# Ranking nanobody variants against bacterial tRNA 2-thiouridine synthesizing protein A

The starting design was a nanobody that sat against a mostly helical face of tRNA 2-thiouridine synthesizing protein A, using all three CDRs and some framework. Everything said here about structures and binding outcomes was computed rather than measured.

Target sequence: MGQGRLPVCSEVLTRELNRMEFDKELNARGLNCPLPILRCKKALAEIEGGQVLKVIATDRGSVKDFQAFCKQTGHELLSLDEGESEFTFFIRKRVS

Starting nanobody: DVQLVESGGGLVQAGGSLRLSCAASGFTFGDYSMYWGRQAPGKGREWVSGIFDDGSYIYYADSVKGRFTISRDNAKNTLYLQMNNLKPEDTALYYCARVDYYDPNDVYWGQGTQVTVSS

In silico complex, binder last:
């Protein structure tokens, strides 16, 4: 693709740049309650405040669990993507 | 050696309350997330409630939300489950469980305490 040294189309670039950036990924596929949340707590301990953890889960109960987890702990749920068979969460670790 | 000893079960009429306790020894209780599970006759074991080592997150199964309250006293190495508004479907053998952070498949179960709710 002859990408210019020129700016790309802003609409296309904006849609691609709206994909969440993350600092660590947690693969929680195949894990059922309460395992995804436990693995998430461990993974968050390995990053700094303000950094982002991506979590991939397949247990449908994880949607409510991660929402409750973020509400209770103060971590920020930046996005939740409900795919056909997978759920993807982006969680920002609270700074304090 | 790890020990989890549950107590506080018994026979109670529907609408009643019970408080379960789990005395822990043989490990650093404050370093572990702790859970309550239960097993009704002829059914598999299910998770009821859980609490992180530091109390920062509490889990409840949908069937017990608003009726059960989990708590822990790390100074006494004791896990609690306050069960209010008990229903016949809460009848089960209730187990205390320690779940490892590094290997979440490594679950240590107590012997259980029987809760029977009469209608």
């Amino acid at each position: 693709m002859g990408q210019g040294r020129l700016p790309v189309c802003s609409e296309v670039l904006t849609r691609e740049l709206n994909r969440m950036e993350f600092d660590k990924e947690l693969n929680a596929r195949g894990l059922n309650c309460p395992l995804p949340i436990l693995r998430c707590k461990k993974a968050l301990a390995e990053i700094e405040g303000g950094q982002v953890l991506k979590v991939i889960a397949t247990d449908r109960g994880s949607v409510k669990d991660f929402q409750a987890f973020c509400k209770q702990t103060g971590h920020e749920l930046l996005s939740l993507d409900e795919g056909e068979s997978e759920f993807t969460f982006f969680i920002r670790k609270r700074v304090s | 050696d790890v020990q989890l000893v549950e107590s506080g079960g018994g026979l109670v009429q529907a609408g009643g309350s019970l408080r379960l306790s789990c005395a822990a020894s043989g490990f650093t209780f404050g370093d572990y997330s702790m859970y309550w599970g239960r097993q009704a006759p002829g059914k598999g074991r299910e998770w009821v409630s859980g609490i992180f080592d530091d109390g920062s997150y509490i889990y409840y199964a949908d069937s017990v939300k608003g009726r059960f309250t989990i708590s822990r006293d790390n100074a006494k190495n004791t896990l609690y489950l306050q069960m209010n508004n008990l229903k016949p479907e809460d009848t089960a053998l209730y187990y205390c469980a320690r779940v490892d952070y590094y290997d979440p498949n490594d679950v240590y179960w107590g012997q259980g305490t029987q809760v029977t709710v009469s209608s």

Numbering runs sequentially along each chain, without an antibody scheme. In CDR2, the binder's Phe52 and Tyr57 covered the target's Ile37 and Phe69, while binder Asp53 formed a salt bridge with target Lys41. The binder's Tyr35, Val99 and Tyr101 gathered around target Leu38. Binder Trp47 and Tyr59 met the target's loop residues Pro34 and Cys33, respectively.

## Round 1: phenylalanine 52 to tyrosine

Changing phenylalanine 52 to tyrosine in CDR2 gave a variant predicted to perform worse than the start. Phenylalanine had rested against the target's Ile37, Leu38, Lys41 and Phe69. The variant could not be placed reliably, but this largely nonpolar patch may accommodate a hydroxyl poorly.

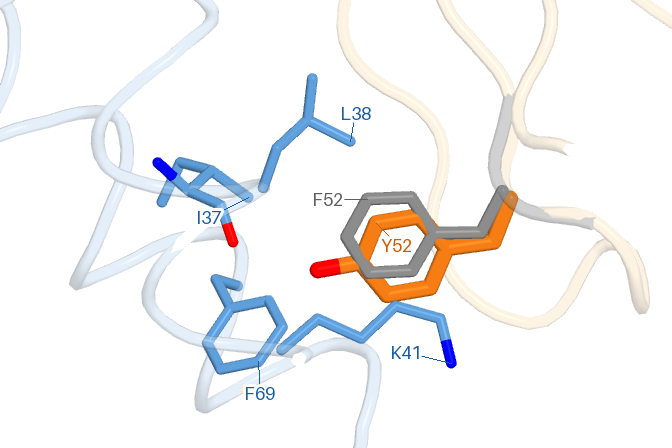
Phenylalanine 52 (gray) to tyrosine (orange), overlaid on the earlier pose, with target Ile37, Leu38, Lys41 and Phe69 in blue. These views use one predicted model apiece and draw its polar contacts as dashes; the text follows the consensus of the predictions, so the two can differ.

## Round 2: tyrosine 57 to arginine

With tyrosine 57 changed to arginine in CDR2, predicted binding came out far weaker than for the start. The ring had lain against target Ile37, Ala68, Phe69 and Gln72. No dependable pose emerged for arginine, whose flexible, charged side chain probably suited that mostly hydrophobic surface badly.

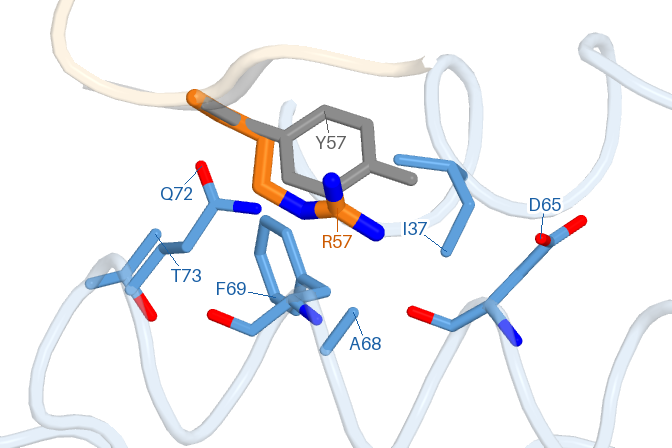
Tyrosine 57 to arginine, overlaid on the earlier pose, with target residues including Ile37, Ala68, Phe69 and Gln72.

## Round 3: tyrosine 57 to methionine

The tyrosine 57 to methionine variant was predicted to bind less tightly than the start. The setback was smaller than with arginine, though the pose was again uncertain. Methionine may preserve some nonpolar character near target Ile37 and Phe69 without replacing a broad, flat ring.

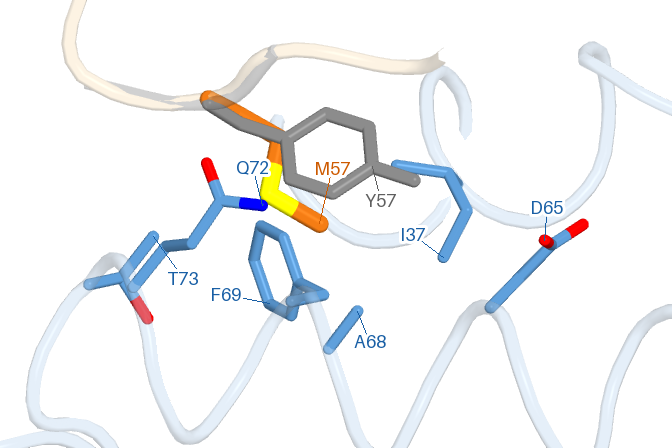
Tyrosine 57 to methionine, overlaid on the earlier pose, near target Ile37, Ala68, Phe69 and Gln72.

## Round 4: isoleucine 58 to threonine

With isoleucine 58 changed to threonine in CDR2, the binder was expected to bind less avidly than the start. Isoleucine had hydrogen-bonded through its backbone to target Gln72, and the variant had no trustworthy pose. Threonine has the same backbone groups, so that contact alone did not explain the loss.

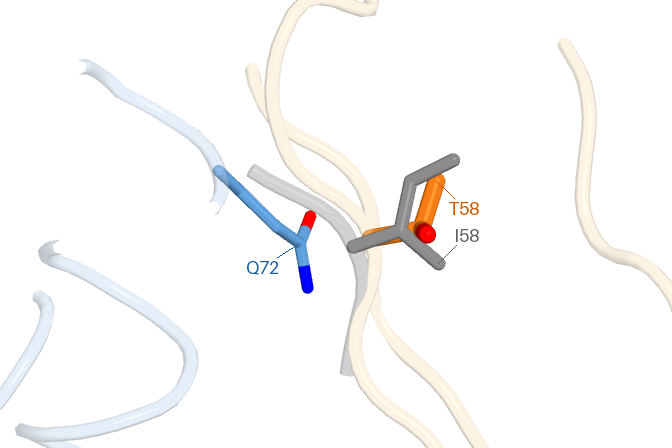
Isoleucine 58 to threonine, overlaid on the earlier pose, beside target Gln72.

## Round 5: tyrosine 102 to tryptophan

The predictions placed tyrosine 102 to tryptophan, in CDR3, above the start. Tryptophan kept the packing against target Lys42 and added a hydrogen bond from its backbone to target Arg39. Elsewhere, binder Trp47 gained contact with target Cys33, while binder Tyr35 lost touch with target Leu38. The larger ring may have seated the loop better against the long basic side chains. This substitution was carried forward.

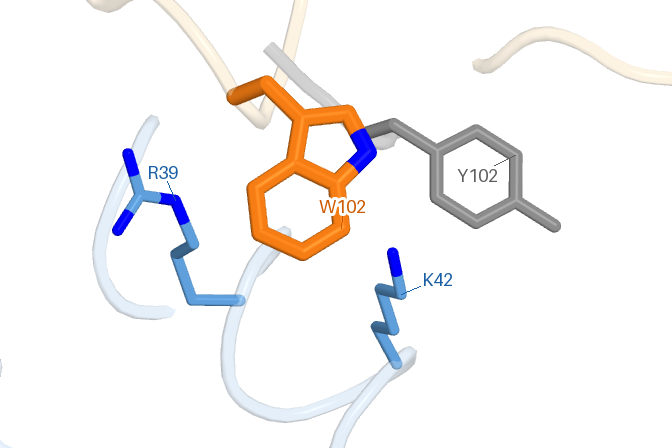
Tyrosine 102 to tryptophan, with target Arg39 and Lys42.

## Round 6: aspartate 53 to serine

Predicted binding deteriorated after aspartate 53 was changed to serine in CDR2 of the Trp102 design. The salt bridge to target Lys41 disappeared, serine found no lasting contact, and the binder adopted a different pose. The charge pair probably helped hold CDR2 in place, a job beyond a short, neutral side chain.

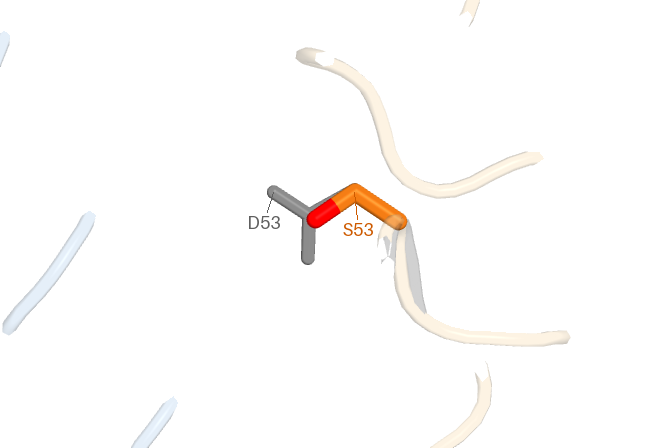
Aspartate 53 to serine, with the earlier binder overlaid on the new pose and no target residue near enough to draw.

## Round 7: tyrosine 57 to valine

The tyrosine 57 to valine variant performed far worse in the predictions than the best design so far. It yielded no reliable pose. Valine is hydrophobic but short and branched, so it presumably could not span target Ile37, Ala68, Phe69 and Gln72 as the ring had.

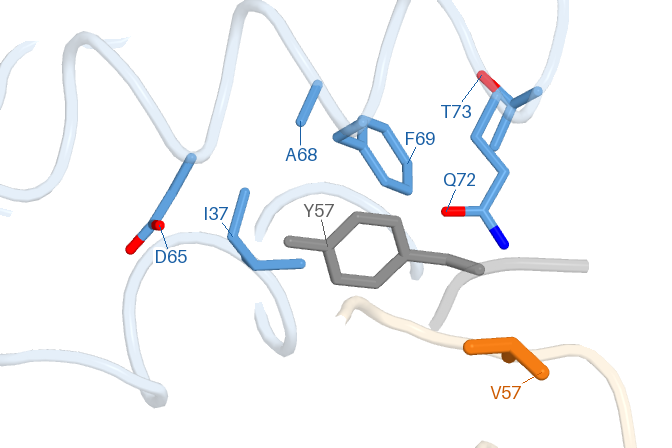
Tyrosine 57 to valine, with target residues including Ile37, Ala68, Phe69 and Gln72.

## Round 8: serine 33 to asparagine

With serine 33 changed to asparagine in CDR1, computed binding came out stronger than for the best design so far. Serine had only grazed target Leu38, whereas asparagine packed against it and hydrogen-bonded to target Lys41. Binder Tyr101 also gained a hydrogen bond to that lysine, and binder Tyr35 regained target Leu38. The longer side chain apparently brought an amide oxygen within reach of the lysine's amino group. Asn33 was kept alongside Trp102.

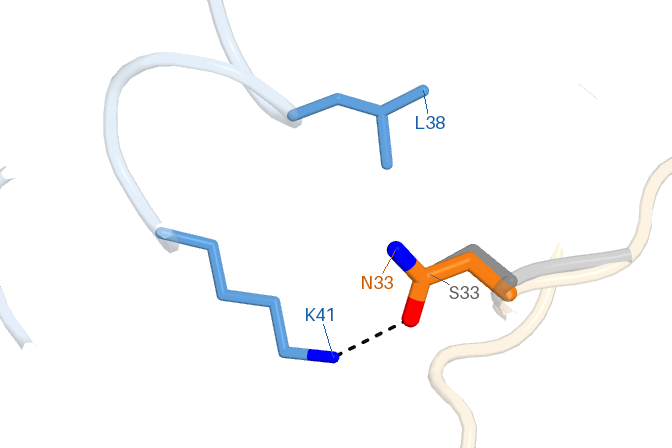
Serine 33 to asparagine, with target Leu38 and Lys41.

## Round 9: proline 104 to tryptophan

The proline 104 to tryptophan variant, in CDR3, was predicted to bind about as tightly as the best design so far. Either residue lay against target Leu35. However, binder Tyr101 lost its hydrogen bond to target Lys41, and binder Trp102 lost its hydrogen bond and packing with target Arg39. The larger surface may have offset those losses. Proline stayed.

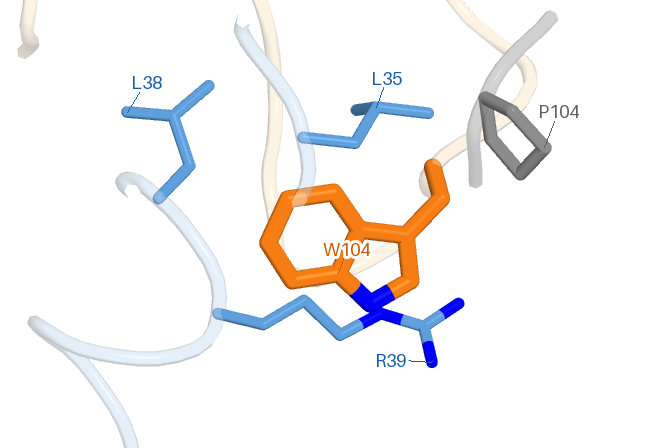
Proline 104 to tryptophan, with the earlier binder overlaid on the new pose, near target Leu35, Leu38 and Arg39.

## Round 10: tyrosine 35 to valine

With tyrosine 35 changed to valine in CDR1, the binder was expected to bind far less avidly than the best design so far. Tyrosine had covered target Pro34 and Leu38. The variant's placement was uncertain, but valine was probably too short to reach across those nonpolar residues.

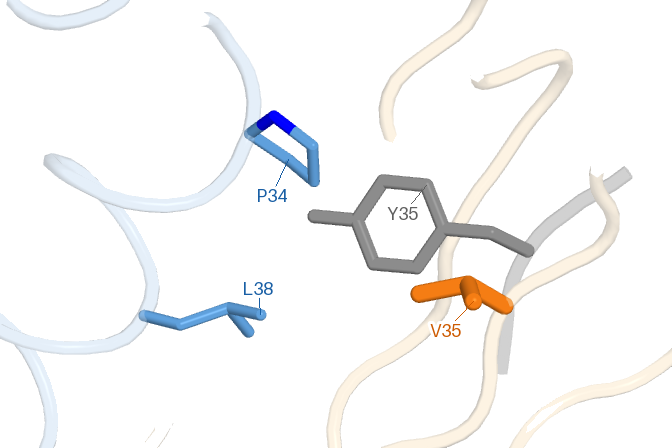
Tyrosine 35 to valine, with target Pro34 and Leu38.

## Round 11: phenylalanine 52 to valine

Modelling put phenylalanine 52 to valine far below the best design so far. In that design the ring contacted target Ile37, Lys41 and Phe69, whereas the variant had no convincing pose. Hydrophobicity alone seemed insufficient, perhaps because valine would leave a gap in the interface.

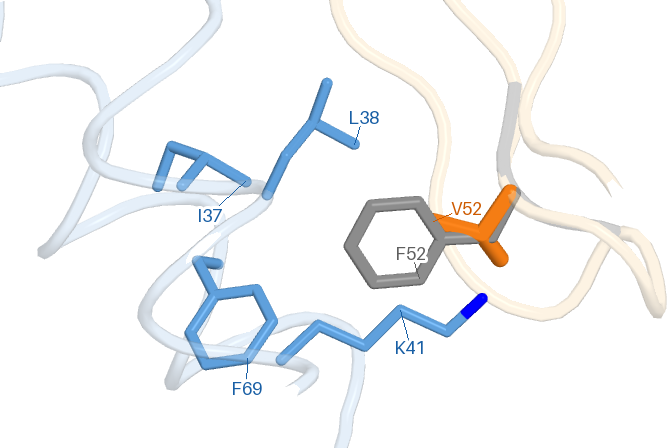
Phenylalanine 52 to valine, overlaid on the earlier pose, with target Ile37, Leu38, Lys41 and Phe69.

## Round 12: tyrosine 35 to asparagine

After tyrosine 35 was changed to asparagine, predicted binding deteriorated sharply from the best design so far. Packing against target Pro34 and Leu38 dwindled to a glancing contact with the proline. Binder Asn33 and Tyr101 also lost their hydrogen bonds to target Lys41, suggesting that the ring supported the neighboring polar contacts too.

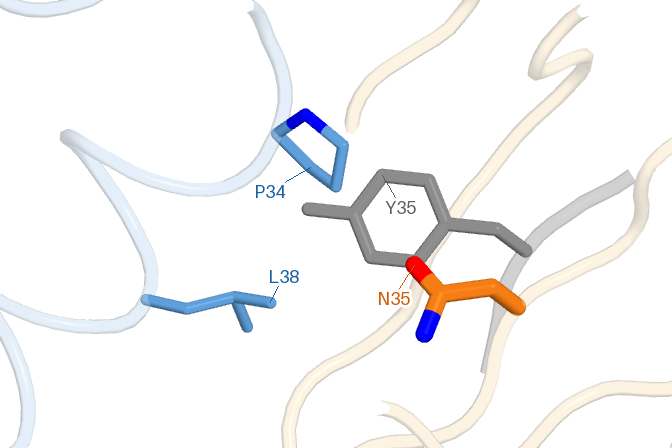
Tyrosine 35 to asparagine, with target Pro34 and Leu38.

## Round 13: phenylalanine 52 to tyrosine

Phenylalanine 52 to tyrosine, now in a binder carrying Asn33 and Trp102, was predicted to perform far worse than the best design so far. Packing against target Ile37, Lys41 and Phe69 gave way to an unresolved pose. Gains elsewhere had apparently not made the hydroxyl any easier to accommodate.

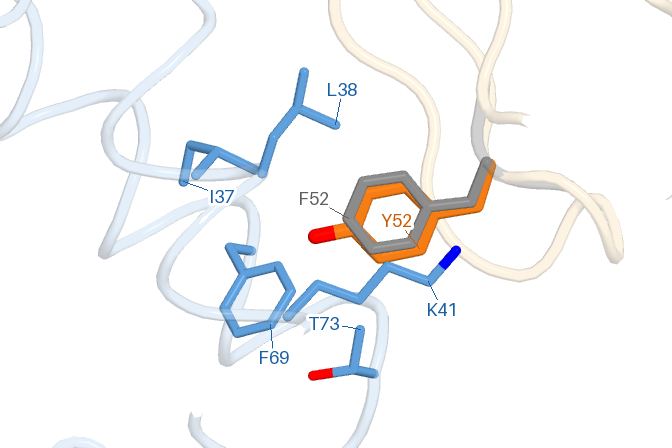
Phenylalanine 52 to tyrosine, overlaid on the earlier pose, with target Ile37, Leu38, Lys41, Phe69 and Thr73.

## Round 14: aspartate 100 to serine

With aspartate 100 changed to serine in CDR3, modelled binding came out stronger than for the best design so far. Both residues merely brushed target Leu35 and Leu38, so the contacts did not explain the gain. Removing a charge near those leucines, or altering the loop's shape, might have helped. Ser100 was carried forward with Asn33 and Trp102.

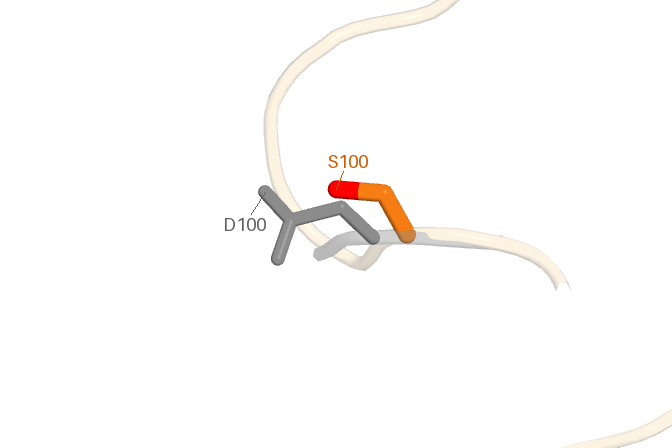
Aspartate 100 to serine, with no target residue near enough to draw.

## Round 15: tyrosine 35 to valine

Tyrosine 35 to valine, repeated with Ser100 present, gave a variant predicted to bind far less tightly than the best design so far. Here tyrosine had packed only against target Pro34, yet replacing it again left the pose uncertain. Aromatic rings often fit well against proline, and valine probably could not supply that face.

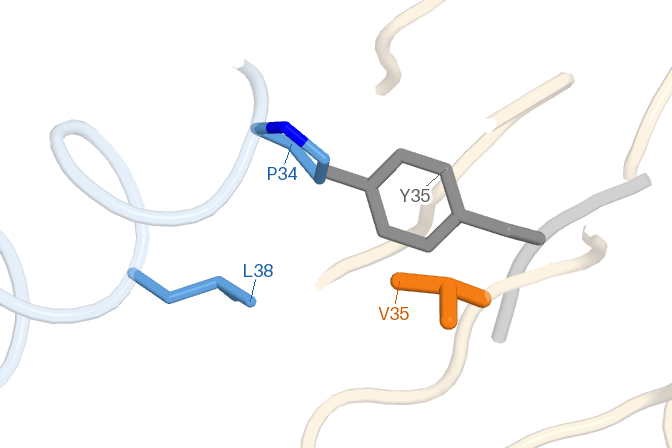
Tyrosine 35 to valine, beside target Pro34 and Leu38.

## Round 16: aspartate 103 to arginine

With aspartate 103 changed to arginine in CDR3, the binder was expected to bind much less avidly than the best design so far. Neither residue touched the target consistently, so direct contacts offered no explanation. The charge reversal may have disturbed the loop or introduced repulsion from target Arg39 and Lys42.

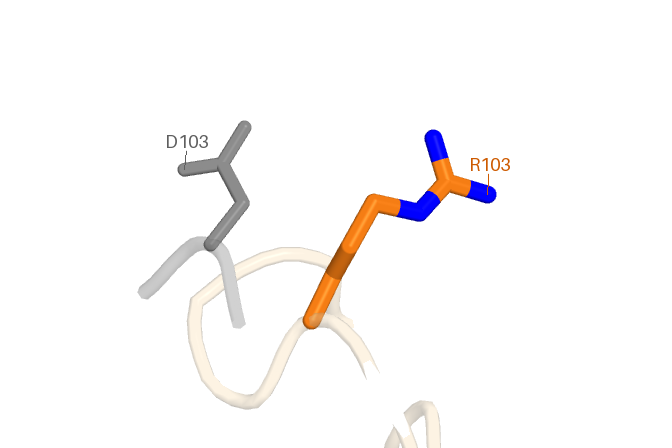
Aspartate 103 to arginine, with the earlier binder overlaid on the new pose and no target residue near enough to draw.

## Round 17: tryptophan 102 to glutamine

The predictions placed tryptophan 102 to glutamine far below the best design so far. Tryptophan had packed against target Arg39 and Lys42, with a backbone hydrogen bond to the arginine, while glutamine only skimmed both. Together with round 5, this suggested a preference for a large aromatic face along those side chains.

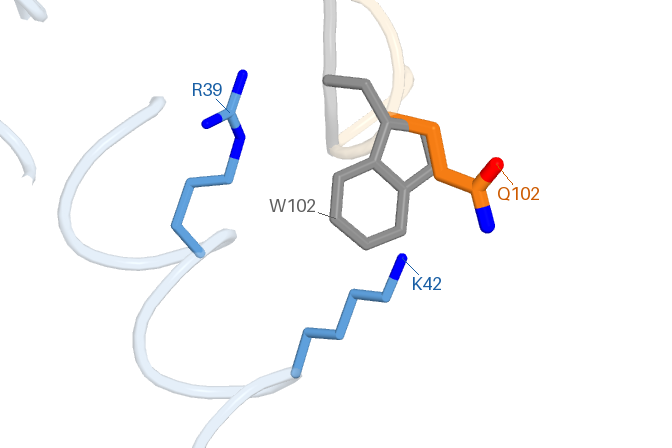
Tryptophan 102 to glutamine, with target Arg39 and Lys42.

## Round 18: phenylalanine 52 to glutamate

Computed binding deteriorated greatly when phenylalanine 52 was changed to glutamate in the best design so far. The ring had contacted target Ile37, Leu38, Lys41 and Phe69, and the variant could not be positioned with confidence. Any attraction to the lysine was probably outweighed by lost packing and the cost of burying a charge.

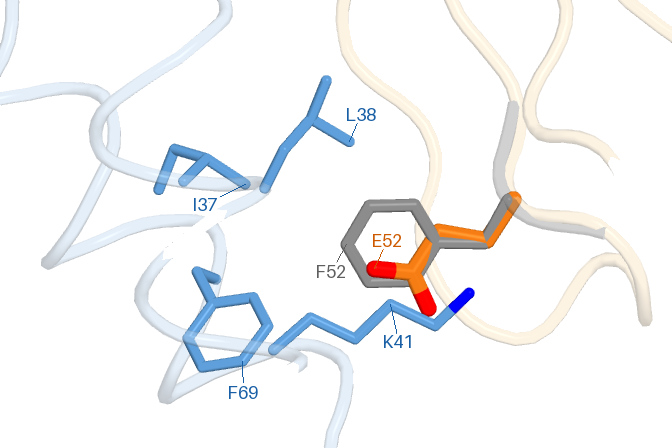
Phenylalanine 52 to glutamate, overlaid on the earlier pose, with target Ile37, Leu38, Lys41 and Phe69.

## Round 19: valine 99 to glutamate

The valine 99 to glutamate variant, in CDR3, performed far worse in the predictions than the best design so far. Valine had rested against target Leu38, and no reliable pose emerged with glutamate. Despite the target's basic residues nearby, a carboxylate was probably a poor partner for that leucine.

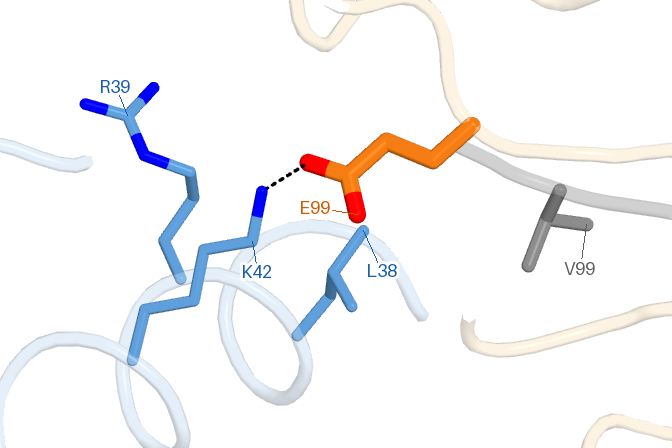
Valine 99 to glutamate, with target Leu38, Arg39 and Lys42.

## The best design overall

The top-ranked design combined serine 33 to asparagine, aspartate 100 to serine and tyrosine 102 to tryptophan. It was predicted to bind far better than the start. Its interface was modelled with confidence and included framework contributions: binder Trp47 hydrogen-bonded to the backbone of target Cys33, and binder Asp62 formed a salt bridge with target Lys64.

Final sequence: DVQLVESGGGLVQAGGSLRLSCAASGFTFGDYNMYWGRQAPGKGREWVSGIFDDGSYIYYADSVKGRFTISRDNAKNTLYLQMNNLKPEDTALYYCARVSYWDPNDVYWGQGTQVTVSS

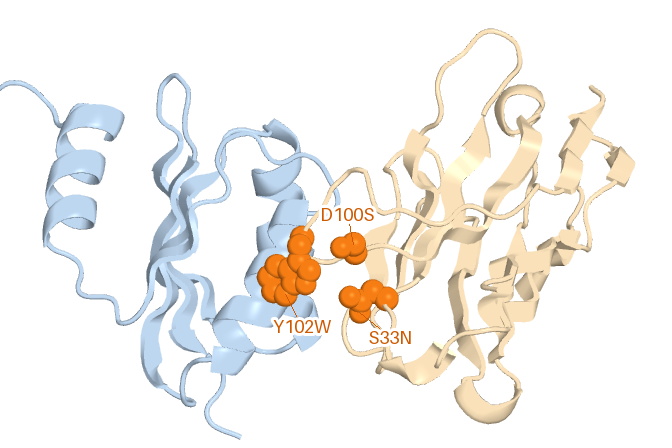
The final complex, with the target pale blue, the binder pale orange and the side chains that differ from the start as orange spheres.

## What this target wants from a binder

The predictions favored aromatic rings over the target's nonpolar patch of Pro34, Ile37, Leu38 and Phe69. The binder's Tyr35, Phe52 and Tyr57 each outranked every replacement tried, including tyrosine at position 52. Beside target Leu38, they preferred nonpolar valine to glutamate at binder position 99.

Around that core, they favored polar partners for target Lys41: a negative charge from binder Asp53 and an amide from binder Asn33. Against target Arg39 and Lys42, tryptophan was the best residue tried at binder position 102. Serine beat aspartate at binder position 100 for unclear reasons, and position 104 accepted proline or tryptophan.

The predictions argued against shrinking the core rings, putting charges against the nonpolar patch or removing the salt bridge to target Lys41. They also favored keeping the binder's Ile58 over threonine and Asp103 over arginine, so a side chain with no evident target contact should not be assumed free to change.